The target was a bacterial metal-sulfur cluster assembly factor, possibly one domain of it, with this sequence: MLSKDELLELIRPVIDPEVGFSIVDMGLIYEAAHNEDGTVNVTMTLTTPMCPLGPQIADEVVATLEKHPDISQATLQWSFSPSWNPATMASDEVKWAMGIFS
The starting binder was a nanobody, and residues in both chains are counted in order from the first one shown: QVQLQESGGGVVGPGGSLRLACAFSGRKFSDFSMAWFRQTPGEERDFVAAIDTSGSKTSYGDFVEGRFTITRDNAKNTVNLQMNFLKPEDTADYYCAANDGGLTRRPKVYWGQGTQVTVSS
All structures and outcomes here were computed, the outcomes being judged from the predicted binding interface, and nothing was measured.

The first mutant carried A98Y/G101L/R105Y, three changes in CDR3, the longest binding loop. The interaction between the target and this variant was predicted to be essentially unaffected relative to the running best, the starting design, which was kept. R105 had formed a salt bridge with target E18; Y105 only came near P17 and E18. L101 gained packing on the target's A97, where G101 had made no steady contact, while Y98, like A98, stayed at the margin of W96. A salt bridge between framework E44 and target R12 also disappeared. Gains and losses may have offset each other, but the contacts cannot apportion them.

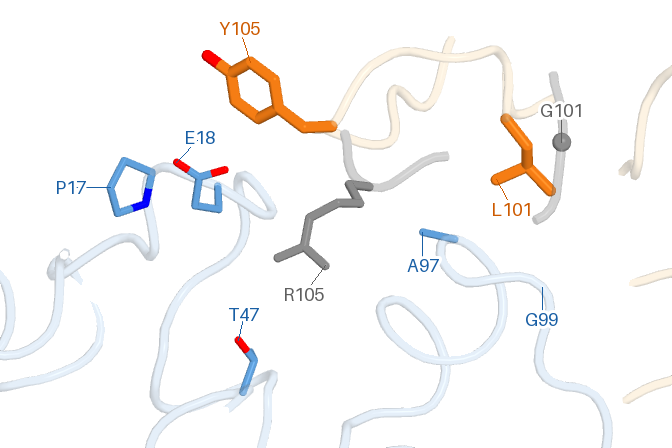
The A98Y/G101L/R105Y mutant, showing L101 and Y105 near target P17, E18, T47, A97 and G99, with old side chains gray, new ones orange and target residues blue. These views use one predicted model apiece and draw its polar contacts as dashes; the text counts only contacts that most of the models share.

The next mutant isolated one of those changes, R105Y. On the target: a probable wash, so the running best stood. The salt bridge from R105 to target E18 was again replaced by slight contact with P17 and E18, and the neighboring R106 lost its packing on E18. Since the prediction hardly moved, that charge pair seems to have added little.

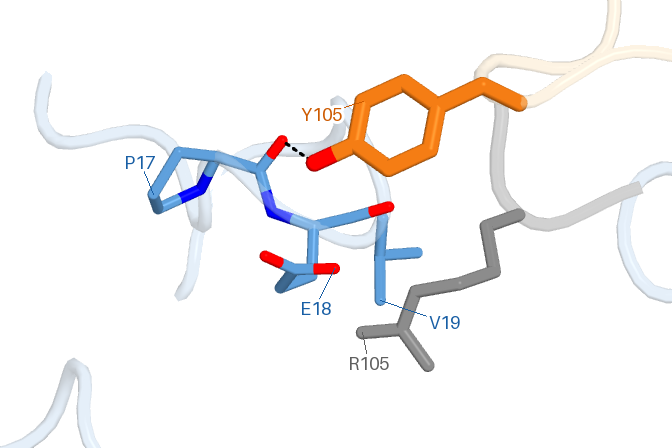
R105Y near target P17, E18 and V19, with the old binder laid onto the new pose.

M34L/S56G/N99L joined changes in CDR1, CDR2 and CDR3. With them installed, the binder was expected to prove an equivalent binder, and it was not carried forward. N99 had made a side-chain hydrogen bond to the backbone of target W96 and packed on that residue; L99 gave up the bond but packed on both W96 and the target's A97. L34 kept M34's slight touch on W96, and position 56 had no steady contact either way. S33 lost its hydrogen bond to W96, while framework F47 gained a backbone hydrogen bond to D92. Apolar packing by L99 may have made up for lost polar contacts.

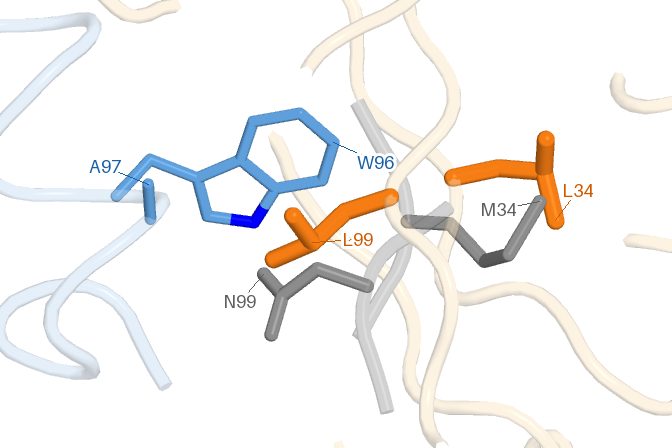
M34L and N99L beside target W96 and A97.

A97R was then evaluated at the base of CDR3. This binder was predicted to bind far more weakly than the running best, which was retained. The binder's A97 had packed on target W96. For R97 the model gave no placement that could be trusted, so its contacts cannot be read. A long, charged side chain probably fits poorly where a small apolar one had lain against tryptophan.

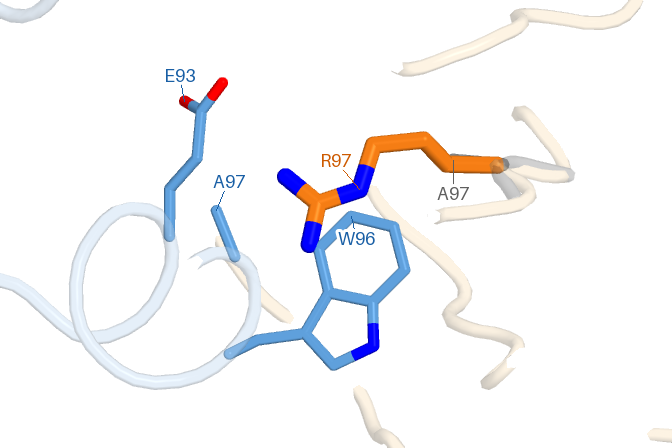
A97R laid onto the earlier design's pose, near target E93, W96 and A97.

D52W altered CDR2. The variant's engagement with the target likely faded, a plain loss, and D52 was kept. D52 had packed on target F101; W52 was not placed reliably. The much larger indole may have been too bulky for this spot, aromatic neighbor notwithstanding.

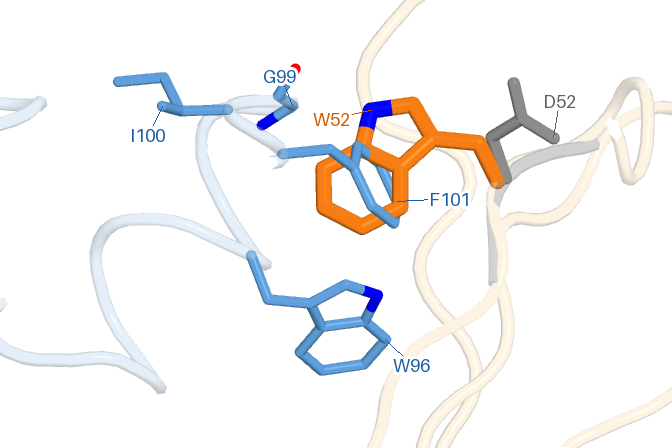
D52W laid onto the earlier design's pose, near target W96, G99, I100 and F101.

I51W changed the adjacent CDR2 residue. The interaction between the target and this variant was predicted to suffer greatly, and the running best was unchanged. I51 had made only slight contact with target F101, and W51 had no dependable position. So little contact was at stake that its loss alone hardly accounts for the result; the added bulk may have disturbed the loop.

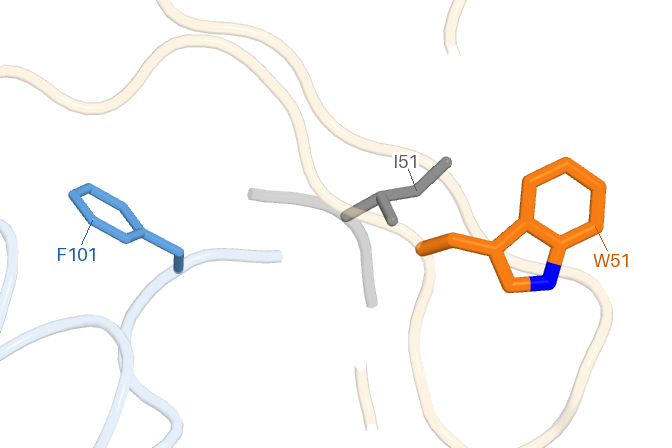
I51W near target F101.

T58N/A97K/A98G combined a CDR2 change with two in CDR3. On the target: a probable and severe impairment, and none of the three was kept. T58 had lain near target F101 and S102, the binder's A97 had packed on W96, and A98 had touched W96 lightly. None of the replacements was placed with confidence. K97, like R97 before it, put a long positive charge in alanine's place, which may have contributed, but the mutant does not separate the three changes.

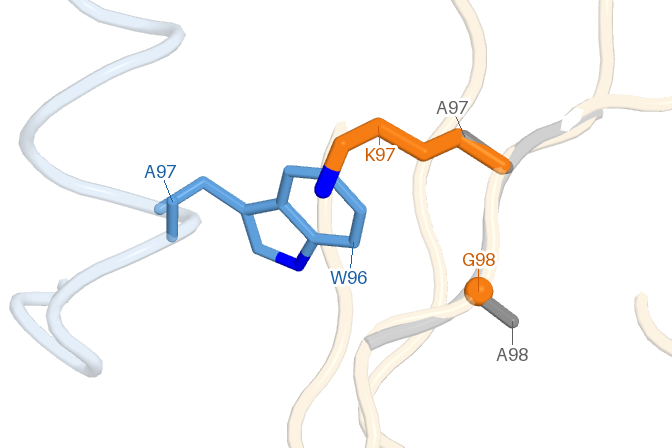
A97K and A98G laid onto the earlier design's pose, near target W96 and A97.

T58V/A98M/R105Y touched CDR2 and CDR3. With these changes installed, the binder was expected to prove an equivalent binder, and the running best stayed as it was. V58 remained near target F101 and S102, as T58 had, and M98 kept A98's light touch on W96. Y105 packed on E18 in place of R105's salt bridge, while R106 lost its own packing there. The set appeared tolerable, perhaps because the contacts at 58 and 98 were slight from the outset.

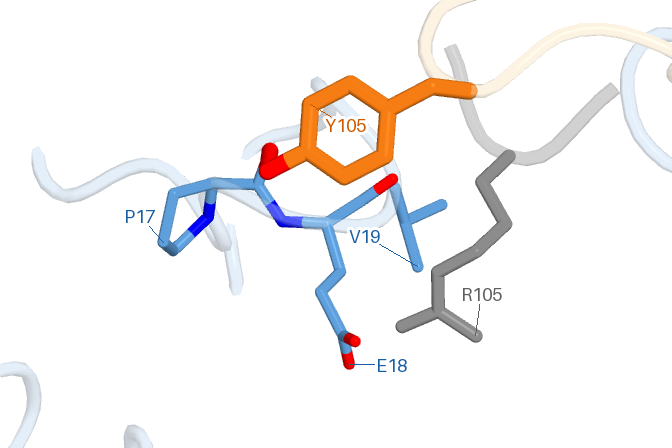
R105Y in the T58V/A98M/R105Y mutant, near target P17, E18 and V19, with the old binder laid onto the new pose.

R106H was evaluated in CDR3. This binder was predicted to bind about as strongly as the running best, which was not replaced. R106 had made a side-chain hydrogen bond to the backbone of target P17 and packed on E18; H106 only skimmed P17, E18, V19 and G20. L103 gained packing on target M98, while P107 lost its packing on the target's A97. These shifts may have balanced out.

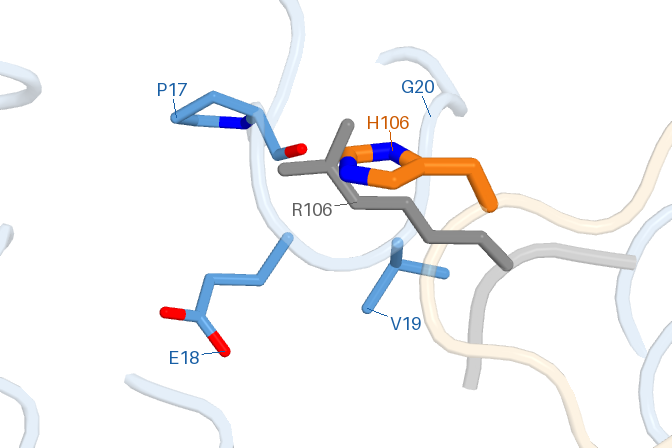
R106H near target P17, E18, V19 and G20.

P107Y changed the next residue along CDR3. The variant's engagement with the target likely intensified, a plain gain, and Y107 was carried forward in the new running best. P107 had packed only on the target's A97. Y107 packed on V19, F21, A97 and M98, and its backbone hydrogen-bonded with the backbone of V19. N99 lost its hydrogen bond to W96's backbone, yet the prediction still improved, probably because the large aromatic ring covered more apolar surface.

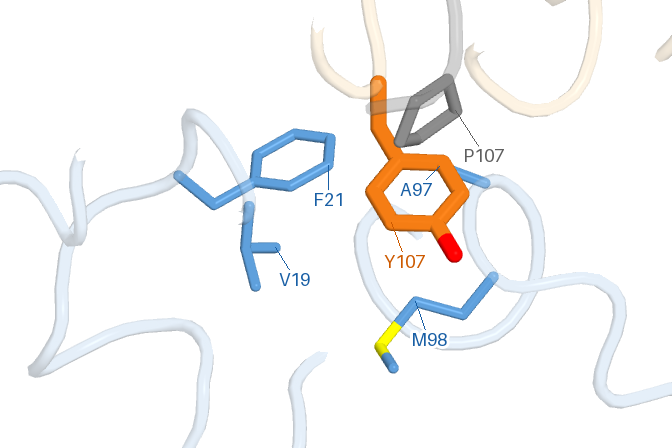
P107Y among target V19, F21, A97 and M98.

I51F/K57A/Y107F paired two CDR2 changes with one at the new tyrosine. The interaction between the target and this variant was predicted to suffer badly, so Y107 remained. I51 had lain near target F101, K57 had packed on F101, and Y107 had its contacts with V19, F21, A97 and M98. No replacement had a trustworthy placement. F51 repeated the theme of a larger aromatic at 51, but the share due to each change is unknown.

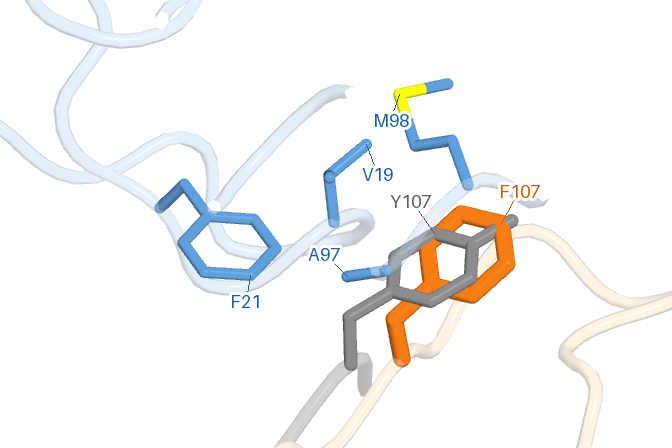
Y107F near target V19, F21, A97 and M98.

D52Y/S59V/N99E spanned CDR2 and CDR3. On the target: a probable, heavy impairment, and all three were dropped. D52 had packed on target F101, S59's side chain had hydrogen-bonded to the backbone of S102, and N99 had packed on W96. The model could not settle the new side chains. Valine cannot make the side-chain hydrogen bond that serine did, one possible factor among three.

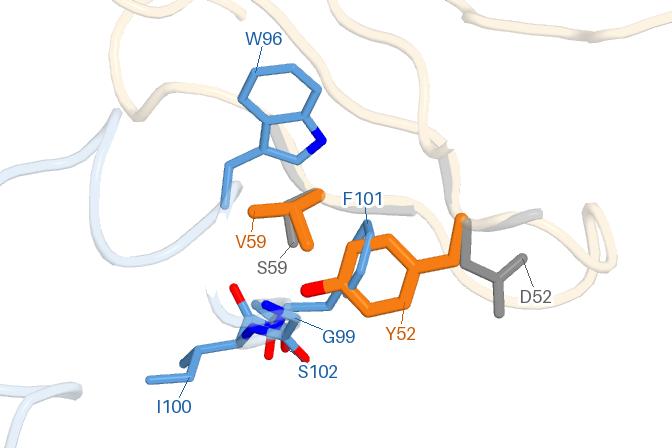
D52Y and S59V laid onto the earlier design's pose, near target W96, G99, I100, F101 and S102.

S33E changed CDR1 alone. With it installed, the binder was expected to prove an inferior binder, by a plain margin, and S33 was kept. S33 had hydrogen-bonded to target W96; E33 only brushed it. Framework F37 and F47 gained contacts with D92, but A50, D52 and K57 all lost their packing on F101. That lost coverage of an aromatic residue probably outweighed the gains.

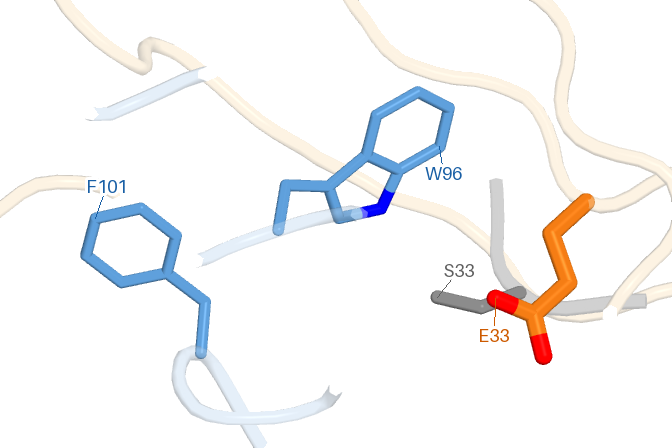
S33E near target W96 and F101.

R106P was evaluated on the Y107 background. This binder was predicted to bind more strongly than the running best, again by a plain margin, and P106 was carried forward beside Y107. R106 had packed on target G20, whereas P106 packed on V19. N99 regained its hydrogen bond to the backbone of W96, while S59 lost its bond to the backbone of S102. A compact, apolar proline may suit valine better than a charged arginine.

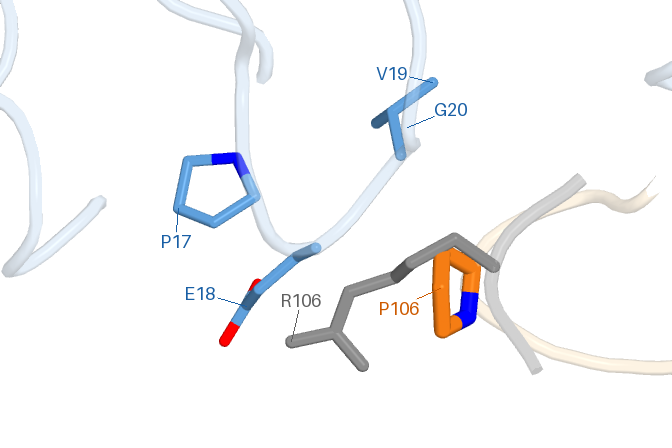
R106P near target P17, E18, V19 and G20.

S33I returned to CDR1. The variant's engagement with the target likely faded sharply, and S33 stayed. S33 had hydrogen-bonded to target W96; I33 was not placed reliably. Isoleucine's side chain cannot form that bond, but S33 had also lost it in the harmless M34L/S56G/N99L mutant, so this is at most part of the explanation.

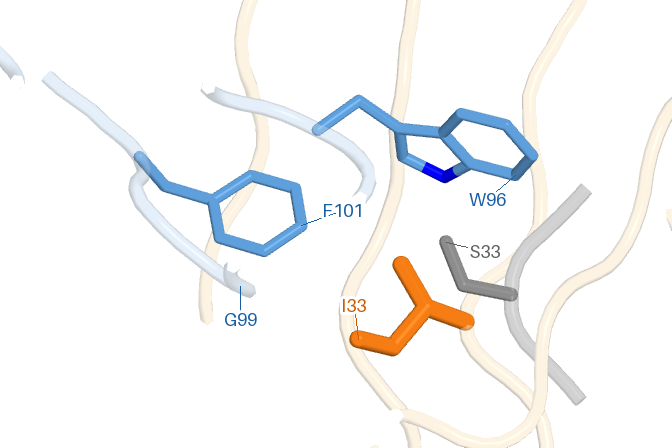
S33I near target W96, G99 and F101.

S33E/N99L/G101R joined a CDR1 change to two in CDR3. The interaction between the target and this variant was predicted to benefit plainly, and all three were carried forward with P106 and Y107. E33 both hydrogen-bonded to and packed on target W96, where S33 had only the bond. L99 exchanged N99's hydrogen bond for packing on W96 and A97, and R101's side chain hydrogen-bonded to the backbone of A97, where G101 had made no steady contact. E44 lost its salt bridge with R12. S33E alone had looked harmful, so its value probably depends on its surroundings; the gain belongs to the set.

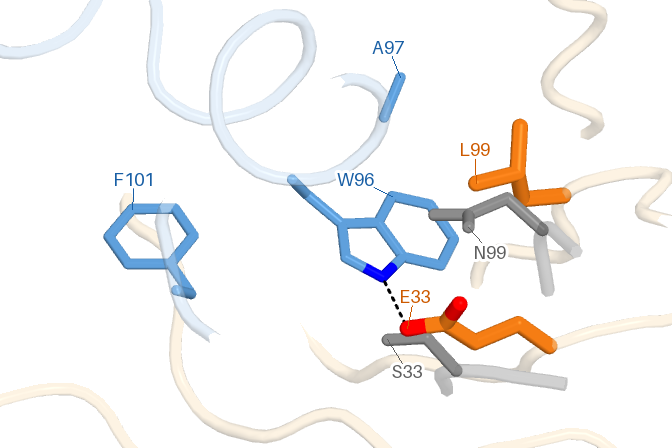
S33E and N99L near target W96, A97 and F101.

S59Y/R101G/P106R changed CDR2 and CDR3. On the target: a probable, heavy impairment, and the running best held. S59's side chain had hydrogen-bonded to the backbone of target F101; Y59 packed on F101 instead. G101 lost R101's bond to the backbone of A97, and R106 stayed near P17, E18 and V19 without firm contact. E33 lost both its contacts with W96. Losing polar anchors may have hurt, though the three changes cannot be separated.

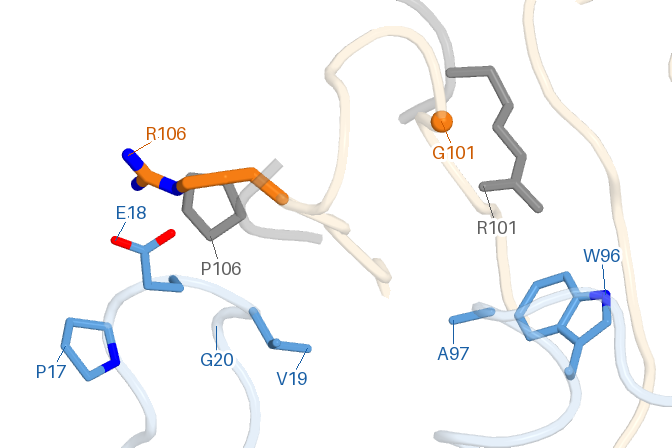
R101G and P106R near target P17, E18, V19, G20, W96 and A97.

The overall best design therefore carried S33E/N99L/G101R/R106P/P107Y, and was predicted to bind far more strongly than the starting nanobody: QVQLQESGGGVVGPGGSLRLACAFSGRKFSDFEMAWFRQTPGEERDFVAAIDTSGSKTSYGDFVEGRFTITRDNAKNTVNLQMNFLKPEDTADYYCAALDRGLTRPYKVYWGQGTQVTVSS

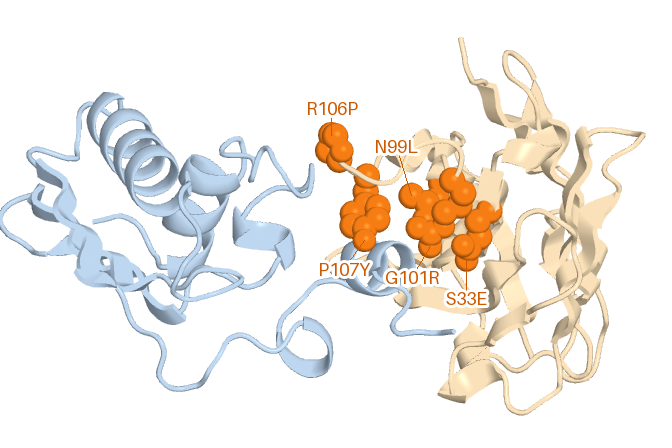
The whole final complex, with the target pale blue, the binder pale orange and the side chains that differ from the start as orange spheres.

What the predictions favored was a binder that enclosed target W96 and reached the apolar patch of V19, F21, A97 and M98. Position 107 wanted a large aromatic: tyrosine was the clearest single gain. Position 106 favored compact, apolar proline beside it, while histidine, tried before Y107 was present, changed little. Position 97 favored small alanine against W96; arginine alone was strongly disfavored, and lysine appeared in a mutant that failed. Leucine at 99 and arginine at 101 were favored together with E33, not proven singly. Position 33 needed care: glutamate was favored only in that company, and isoleucine was strongly disfavored.

In CDR2, the predictions advised against tryptophan at 51 or 52, and the smaller aromatics there appeared only in failed combinations. Serine at 59, with its hydrogen bond to the target's backbone, was best left alone, though its replacements were never tested singly. Position 105 was permissive, its salt bridge with E18 apparently dispensable. Framework F37, F47 and W111, with V109 in CDR3, completed the modelled contacts around D92, E93 and W96, and since none of them was varied, their importance is an inference from contact alone.